Designing a minibinder for a Xanthomonas colicin D immunity protein domain

How does one small helical protein grip a surface that is part grease and part charge? The target, a colicin D immunity protein domain-containing protein from Xanthomonas, mixes exposed hydrophobic and aromatic side chains with a cluster of glutamates. A binder has to cover the former without burying the latter unpartnered. All structures and binding effects here are computed estimates, which only experiments could confirm.

The target sequence: MSFPDQITLDESMKLCLLYFERALRSSVMSPEEIYEEFGAHSGVAWELRQELLCGEALIDWDGMAAEQKIAVSRFISILKDMPLSAFSGEGLKDLLDPSWDIFRESANSFMIKDDMEGAG

The 90-residue starting binder: NEEEEEEEEKKRKRYRRIAISLLIRRLARLAGKLFKNEENKELAAKVYKIIKELESSDKLDAEEYIDKLDKLFGDDNEDYKEFKEFFLSQ

This is the structural model for those sequences.
């Protein structure tokens, strides 16, 4: 089976956004659900943080609305300011760190606002 | 022993689904990290292409996908080296 080498950079940015959004939806689940979704190992919080940090690739992309770019920039700032206790290889315990609650509140607020603006 | 074999097969099936999902997540992370660097934008696009193929497949053949990635990155890409080390450590 051949593998067409024609995926555009714009299509790649849409996929980057898609996987960033999947990570964002994962981040608002309960710590236990996140832990299980990522394979229930010691590095789950670190992996989630690294997936979310991929949002940095979207900040300069013209395919995103300005309000979304601002929200993603805010998420990146929160992630970079997290203490080591939030992603230090302690598995579920990392996800219970208060800094993840701060991130979760921001993510939930953004997704609720986005749904209201998309009305329909 | 048939009950034990059926239970082991159910566990293997579950692990395969989890492994595919985790591979996709880790590849998406690699691609997104690459996009942060303009020099790697074409490599990232090719990784996203591999992810799309993997999402449409029900089989896991890690050696096949690692071989494709090795051909894309060669020996000198730091982000790919980190991905492989993390992947192999688990």
């Amino acid at each position: 089976m051949s593998f067409p080498d024609q995926i555009t950079l714009d299509e790649s940015m849409k996929l980057c956004l898609l996987y960033f959004e999947r990570a964002l939806r994962s981040s608002v689940m309960s710590p236990e659900e996140i832990y299980e979704e990522f394979g229930a190992h010691s590095g789950v919080a670190w992996e989630l943080r690294q997936e979310l940090l991929c949002g940095e690739a979207l900040i300069d992309w013209d395919g995103m609305a300005a309000e979304q770019k601002i929200a993603v920039s805010r998420f990146i700032s929160i992630l970079k300011d997290m203490p080591l206790s939030a992603f230090s290889g302690e598995g579920l315990k990392d996800l219970l760190d208060p800094s993840w609650d701060i991130f979760r509140e921001s993510a939930n607020s953004f997704m609720i606002k986005d749904d209201m603006e998309g009305a329909g | 022993n048939e009950e034990e074999e059926e239970e082991e097969e159910k566990k293997r099936k579950r692990y395969r689904r989890i492994a595919i999902s985790l591979l996709i997540r880790r590849l998406a992370r690699l691609a997104g990290k690459l996009f942060k660097n303009e020099e790697n934008k074409e490599l990232a696009a090719k990784v996203y292409k591999i992810i799309k193929e993997l999402e449409s497949s029900d089989k896991l053949d890690a050696e096949e996908y690692i071989d494709k990635l090795d051909k894309l990155f060669g020996d000198d890409n730091e982000d790919y080296k980190e991905f492989k080390e993390f992947f192999l450590s688990q």

Each round mutates the running best and is judged against it.

1. Q: What's the predicted verdict on A45E? A: Unfavourable, with much weaker binding and no reliable pose. The binder's A45, in helix 2, only grazes the target's I7 and S12. Glutamate may bring an unwelcome charge to a stretch of target that already includes the acidic D10.

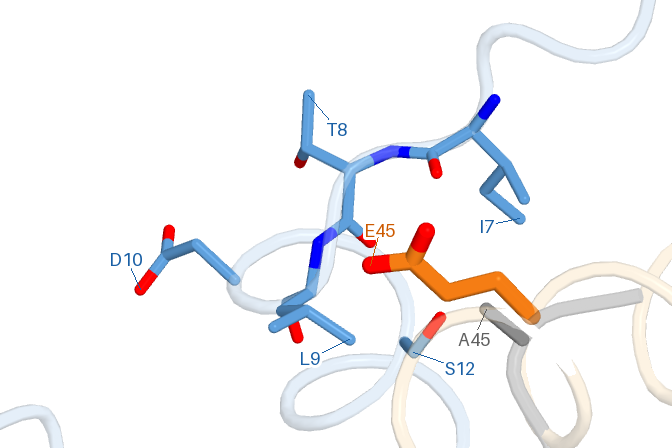
A45E overlaid on the earlier pose near target I7, L9, D10 and S12, with the old side chain gray, the new one orange and target residues blue. Each close-up shows one of several predicted models, with close polar atoms joined by dashes; a bond that most other predictions lack is treated as absent in the text.

2. Q: Briefly, how do R25H and R26K together affect modelled binding? A: They impair it severely, leaving the pose uncertain. In binder helix 1, R25 forms salt bridges with target E37 and E51, hydrogen-bonds to S26 and lies against F38, while the binder's R26 pairs with target E47. Histidine is shorter and mostly neutral, and lysine offers fewer hydrogen bonds, so either could be responsible.

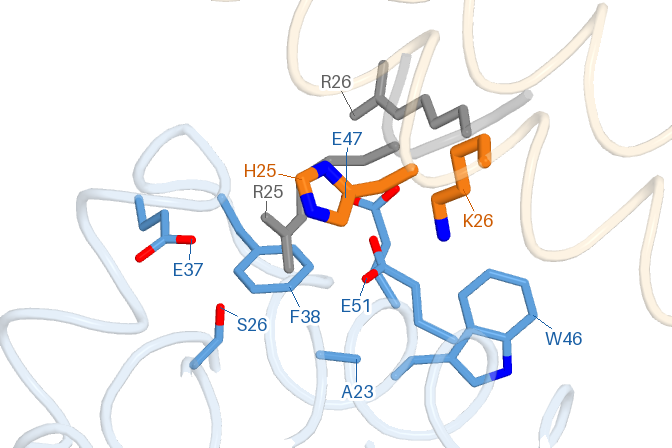
R25H and R26K overlaid on the earlier pose, with target S26, E37, F38, E47 and E51.

3. Q: Is K36F a help, a hindrance or neither for predicted binding? A: A major hindrance, and no convincing complex emerges. The binder's K36, in helix 1, forms a salt bridge with target E56 and a hydrogen bond to the backbone of target L53. Phenylalanine can do neither, which probably explains the loss.

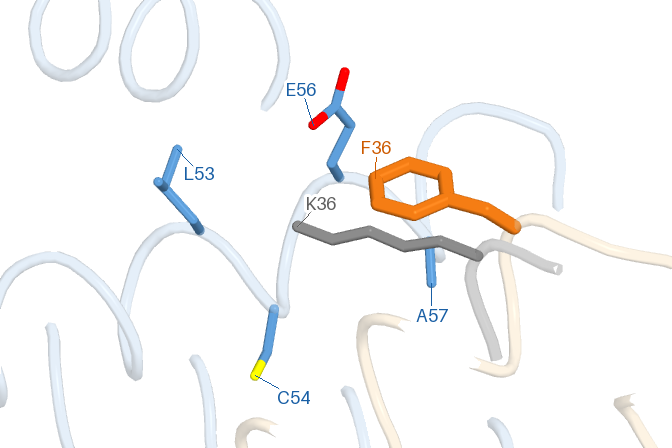
K36F with target L53, C54, E56 and A57.

4. Q: Is the variant with R26N and R29V predicted to bind more strongly? A: No, it appears far weaker, with no dependable pose. Both binder arginines pair with target E47, and R29 also stretches along W46, Q50 and E51. Removing both charges plausibly strands E47, though the individual costs are unknown.

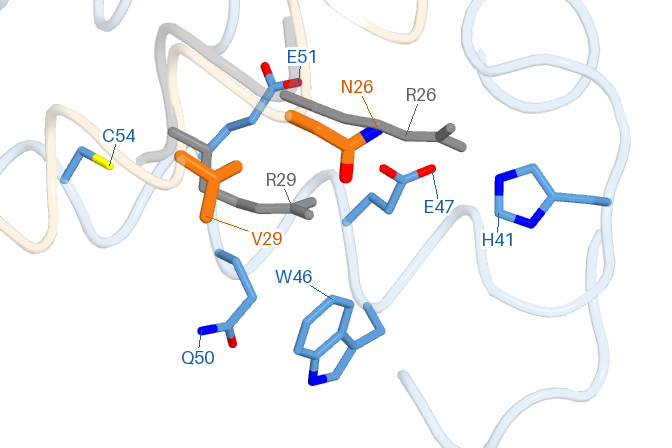
R26N and R29V overlaid on the earlier pose, with target W46, E47, Q50 and E51.

5. Q: Would the binder be expected to bind better or worse after Y48F and F86K? A: Much worse, apparently, and its placement is doubtful. The binder's Y48, in helix 2, covers target S12, L15, C16 and Y19, while its F86, in helix 4, rests against target W46 and E47. Losing the hydroxyl, trading a ring for a charge, or both could be to blame.

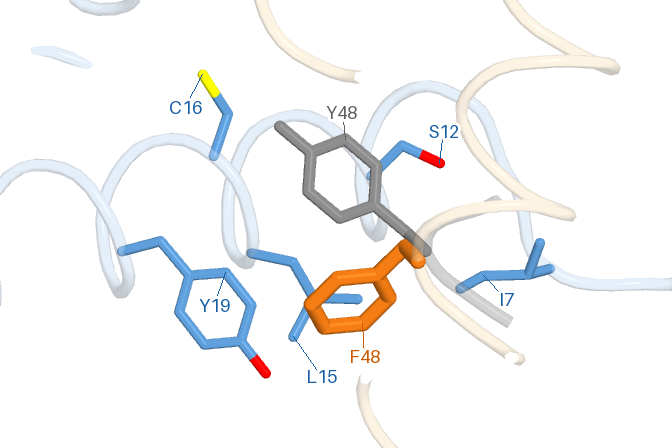
Y48F overlaid on the earlier pose, with target S12, L15, C16 and Y19.

6. Q: Does L22M leave computed binding increased, decreased or unchanged? A: Sharply decreased, without a trustworthy pose. The binder's L22, in helix 1, sits against target F38 and G39. Methionine is also hydrophobic, so this spot may prefer leucine's branched, less flexible shape.

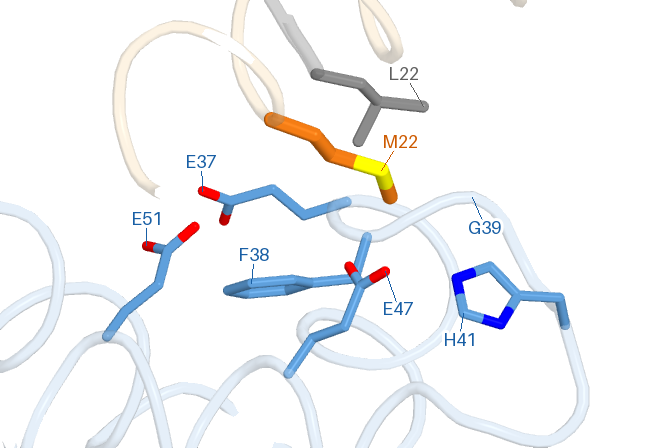
L22M with target E37, F38, G39 and H41.

7. Q: What's the modelled verdict on R25Y? A: Strongly unfavourable, with no pose to rely on. Tyrosine could in principle cover target F38, but it cannot replace arginine's salt bridges to target E37 and E51. This single mutation suggests that the charge and reach of the binder's R25 matter.

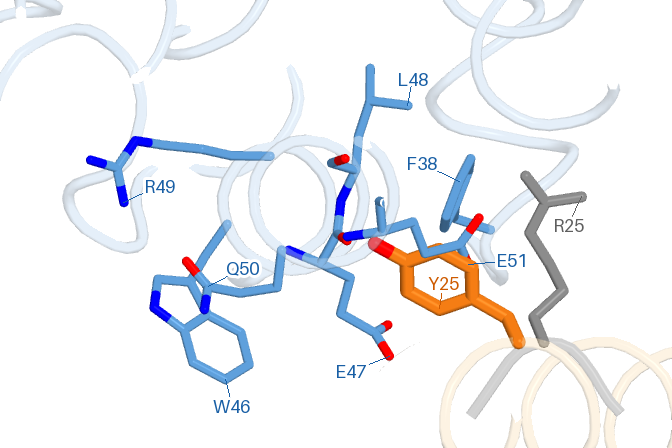
R25Y overlaid on the earlier pose, with target F38, E47, Q50 and E51.

8. Q: In short, what do K41F and F86L do to predicted binding? A: They impair it greatly. In binder helix 2, F41 touches target L9 as the lysine did. The binder's smaller L86 loses target W46 and scarcely reaches E47. Binder R29 also leaves W46, while binder K49 gains a hydrogen bond to the backbone of target D5. Thinner packing around position 86 may contribute, but neither mutation is tested alone.

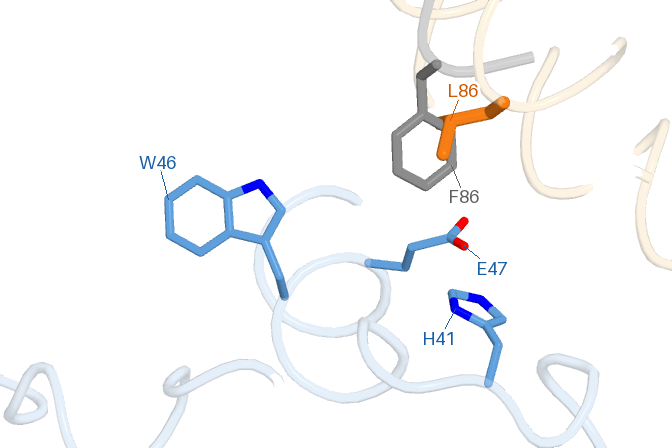
F86L with target H41, W46 and E47.

9. Q: Do K33N and S89M help or hinder in the model, or neither? A: They help, and both are carried into the new running best. Binder position 33, in helix 1, only brushes target C54 before and after, and position 89, in helix 4, makes no lasting contact. Elsewhere, binder K36 gains target A57 and binder R29 loses target W46. These contacts do not explain the gain or show which mutation earns it.

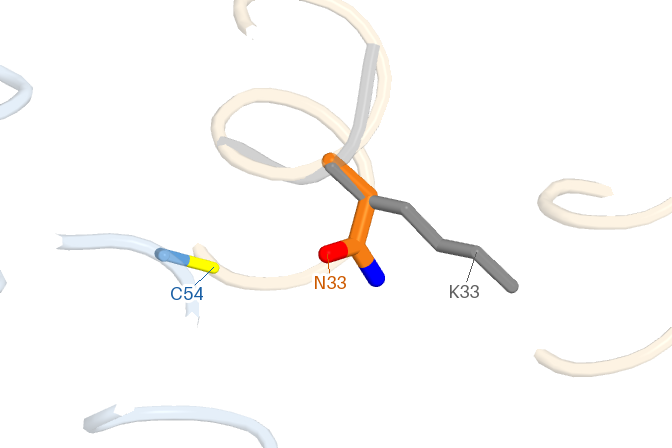
K33N with target C54.

10. Q: Is the Y48F variant predicted to bind more strongly? A: No, it appears to bind more weakly. The binder's F48 keeps target S12, L15 and C16 and adds Y19, which the tyrosine misses in this running best. However, binder E55 loses its salt bridge to target R22, binder F35 loses target C16 and A57, and binder R25 comes close to the like-charged target R22. Removing the hydroxyl may subtly shift how the helices sit.

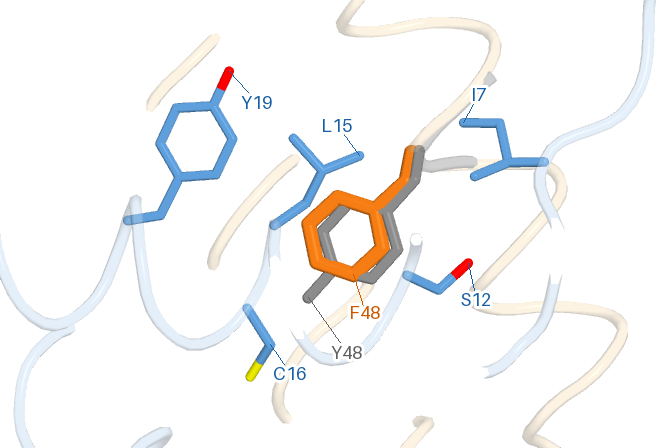
Y48F with target S12, L15, C16 and Y19.

11. Q: Should binding be better or worse after Y48F and K52L? A: Neither, it is expected to be similar, so the pair is not kept. The binder's F48 again adds target Y19, and its L52 touches target L15 as the lysine did. Binder R14 gains a salt bridge to target E36, while binder L22 and F35 lose target G39 and A57, respectively. Compared with round 10, K52L seems to offset the cost of Y48F, perhaps because leucine suits the hydrophobic L15.

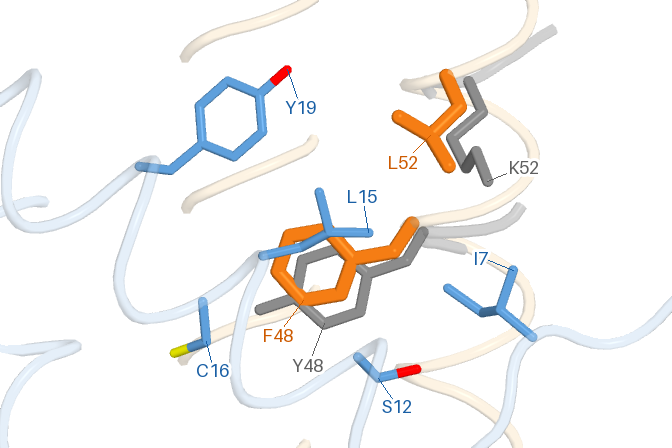
Y48F and K52L with target S12, L15, C16 and Y19.

12. Q: How would you classify predicted binding after K46S? A: Essentially unchanged, and the running best stands. The binder's K46, in helix 2, leans on target Q6, whereas serine has no stable partner. Binder R29 picks up target E51, and binder F86 picks up target H41. The Q6 contact looks dispensable.

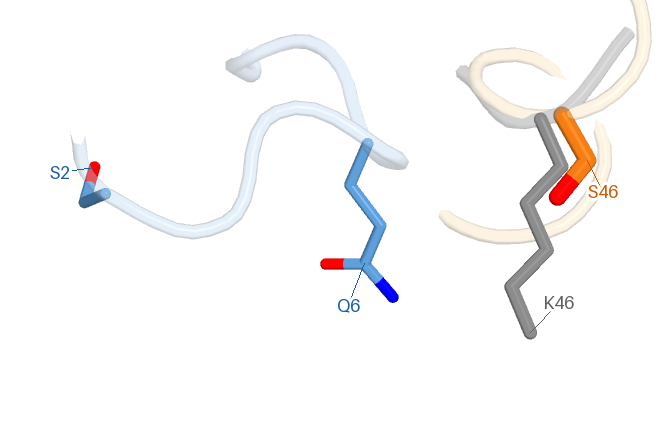
K46S with target S2 and Q6.

13. Q: What's the computed verdict on F35L? A: Favourable: binding improves, and F35L joins the running best. In binder helix 1, phenylalanine spans target L9, S12, M13, C16 and A57, while leucine keeps only S12, M13 and C16. Meanwhile, binder A45 settles against target I7, R29 against target E51 and F86 against target H41. A smaller hydrophobic side chain may let the surrounding interface fit more comfortably.

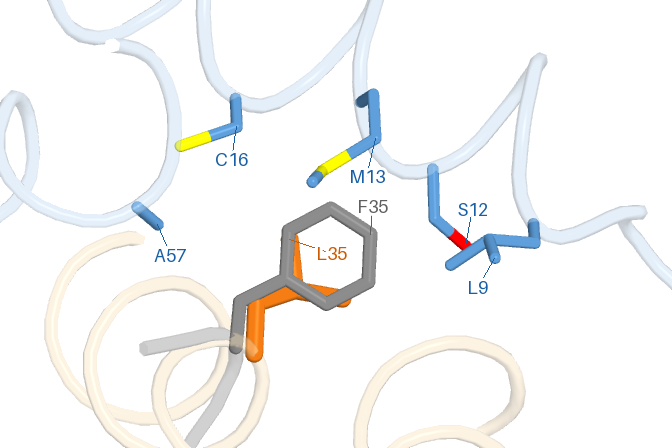
F35L with target L9, S12, M13, C16 and A57.

14. Q: Briefly, A45K and predicted binding? A: No real effect, so alanine stays. The binder's lysine trades target I7 for T8 and L9. A long side chain apparently fits here, which points to negative charge as the trouble in round 1, although that round used an earlier design.

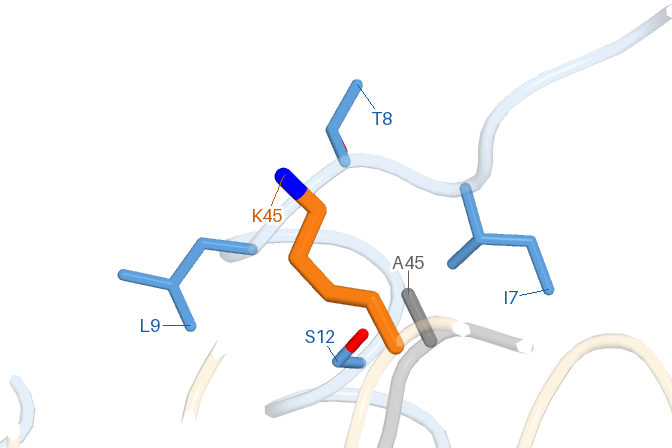
A45K with target I7, T8, L9 and S12.

15. Q: Are R25A and L35N expected to be a help, a hindrance or neither? A: A serious hindrance, with the pose left unresolved. Alanine removes the binder's salt bridges to target E37 and E51, and asparagine puts a polar amide where leucine meets target M13 and C16. Both look costly, but their effects cannot be separated.

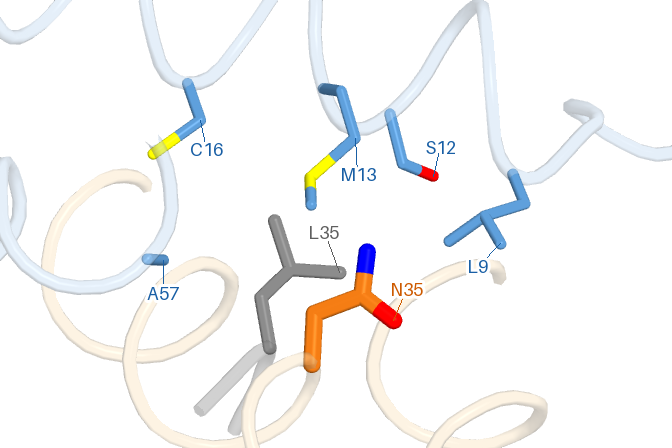
L35N overlaid on the earlier pose, with target S12, M13 and C16.

16. Q: Is the A28L variant predicted to bind more strongly? A: No, it appears far weaker and has no credible pose. The binder's A28, in helix 1, lies directly against the target's Y19. There is probably no room for more than a small side chain.

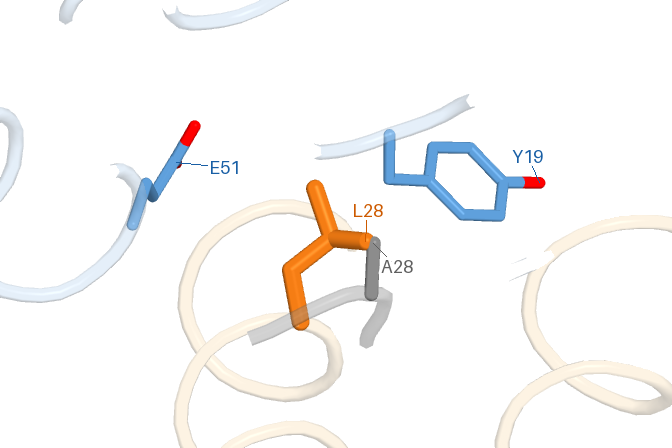
A28L with target Y19 and E51.

17. Q: Would modelled binding be better or worse after K49S? A: Neither, it should be similar, and the mutation is not kept. The binder's K49, in helix 2, only skims target D5 and I7, while serine touches target P4. This edge of the interface seems tolerant.

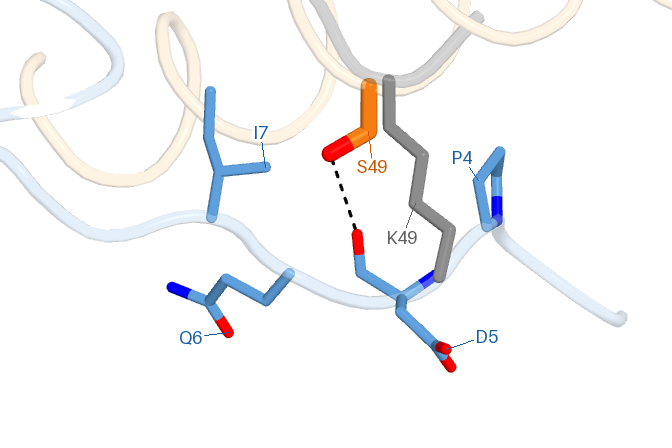
K49S with target P4, D5, Q6 and I7.

The overall best is the round 13 design, carrying K33N, F35L and S89M. It is predicted to bind far better than the start, with a confidently modelled interface.

Its sequence: NEEEEEEEEKKRKRYRRIAISLLIRRLARLAGNLLKNEENKELAAKVYKIIKELESSDKLDAEEYIDKLDKLFGDDNEDYKEFKEFFLMQ

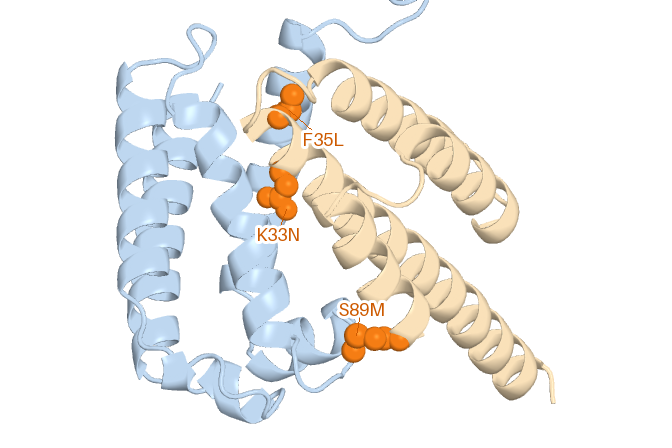
The final complex, with the target pale blue, the binder pale orange and the side chains that differ from the start as orange spheres.

So what does this target want? On its acidic side, the predictions favour long, positive binder side chains: R25 for target E37 and E51, R26 and R29 for target E47, and K36 for target E56. The evidence is clearest for R25 and K36, since R26 and R29 change only alongside other mutations.

On its hydrophobic surfaces, the predictions favour fit over bulk. That means binder L22 against target F38, a small A28 against target Y19, and leucine over phenylalanine at binder position 35, against target M13 and C16. Binder Y48 covers target L15, C16 and Y19, and is best kept unless K52L accompanies the switch to phenylalanine. Binder E55 links target Y19 and R22 but is untested, and the case for an aromatic at binder position 86 rests on paired mutations.

The models argue against stripping the binder's key positive charges, enlarging A28, swapping L22 for methionine or placing glutamate at position 45. Binder positions 46 and 49, which accept serine, appear to offer more freedom.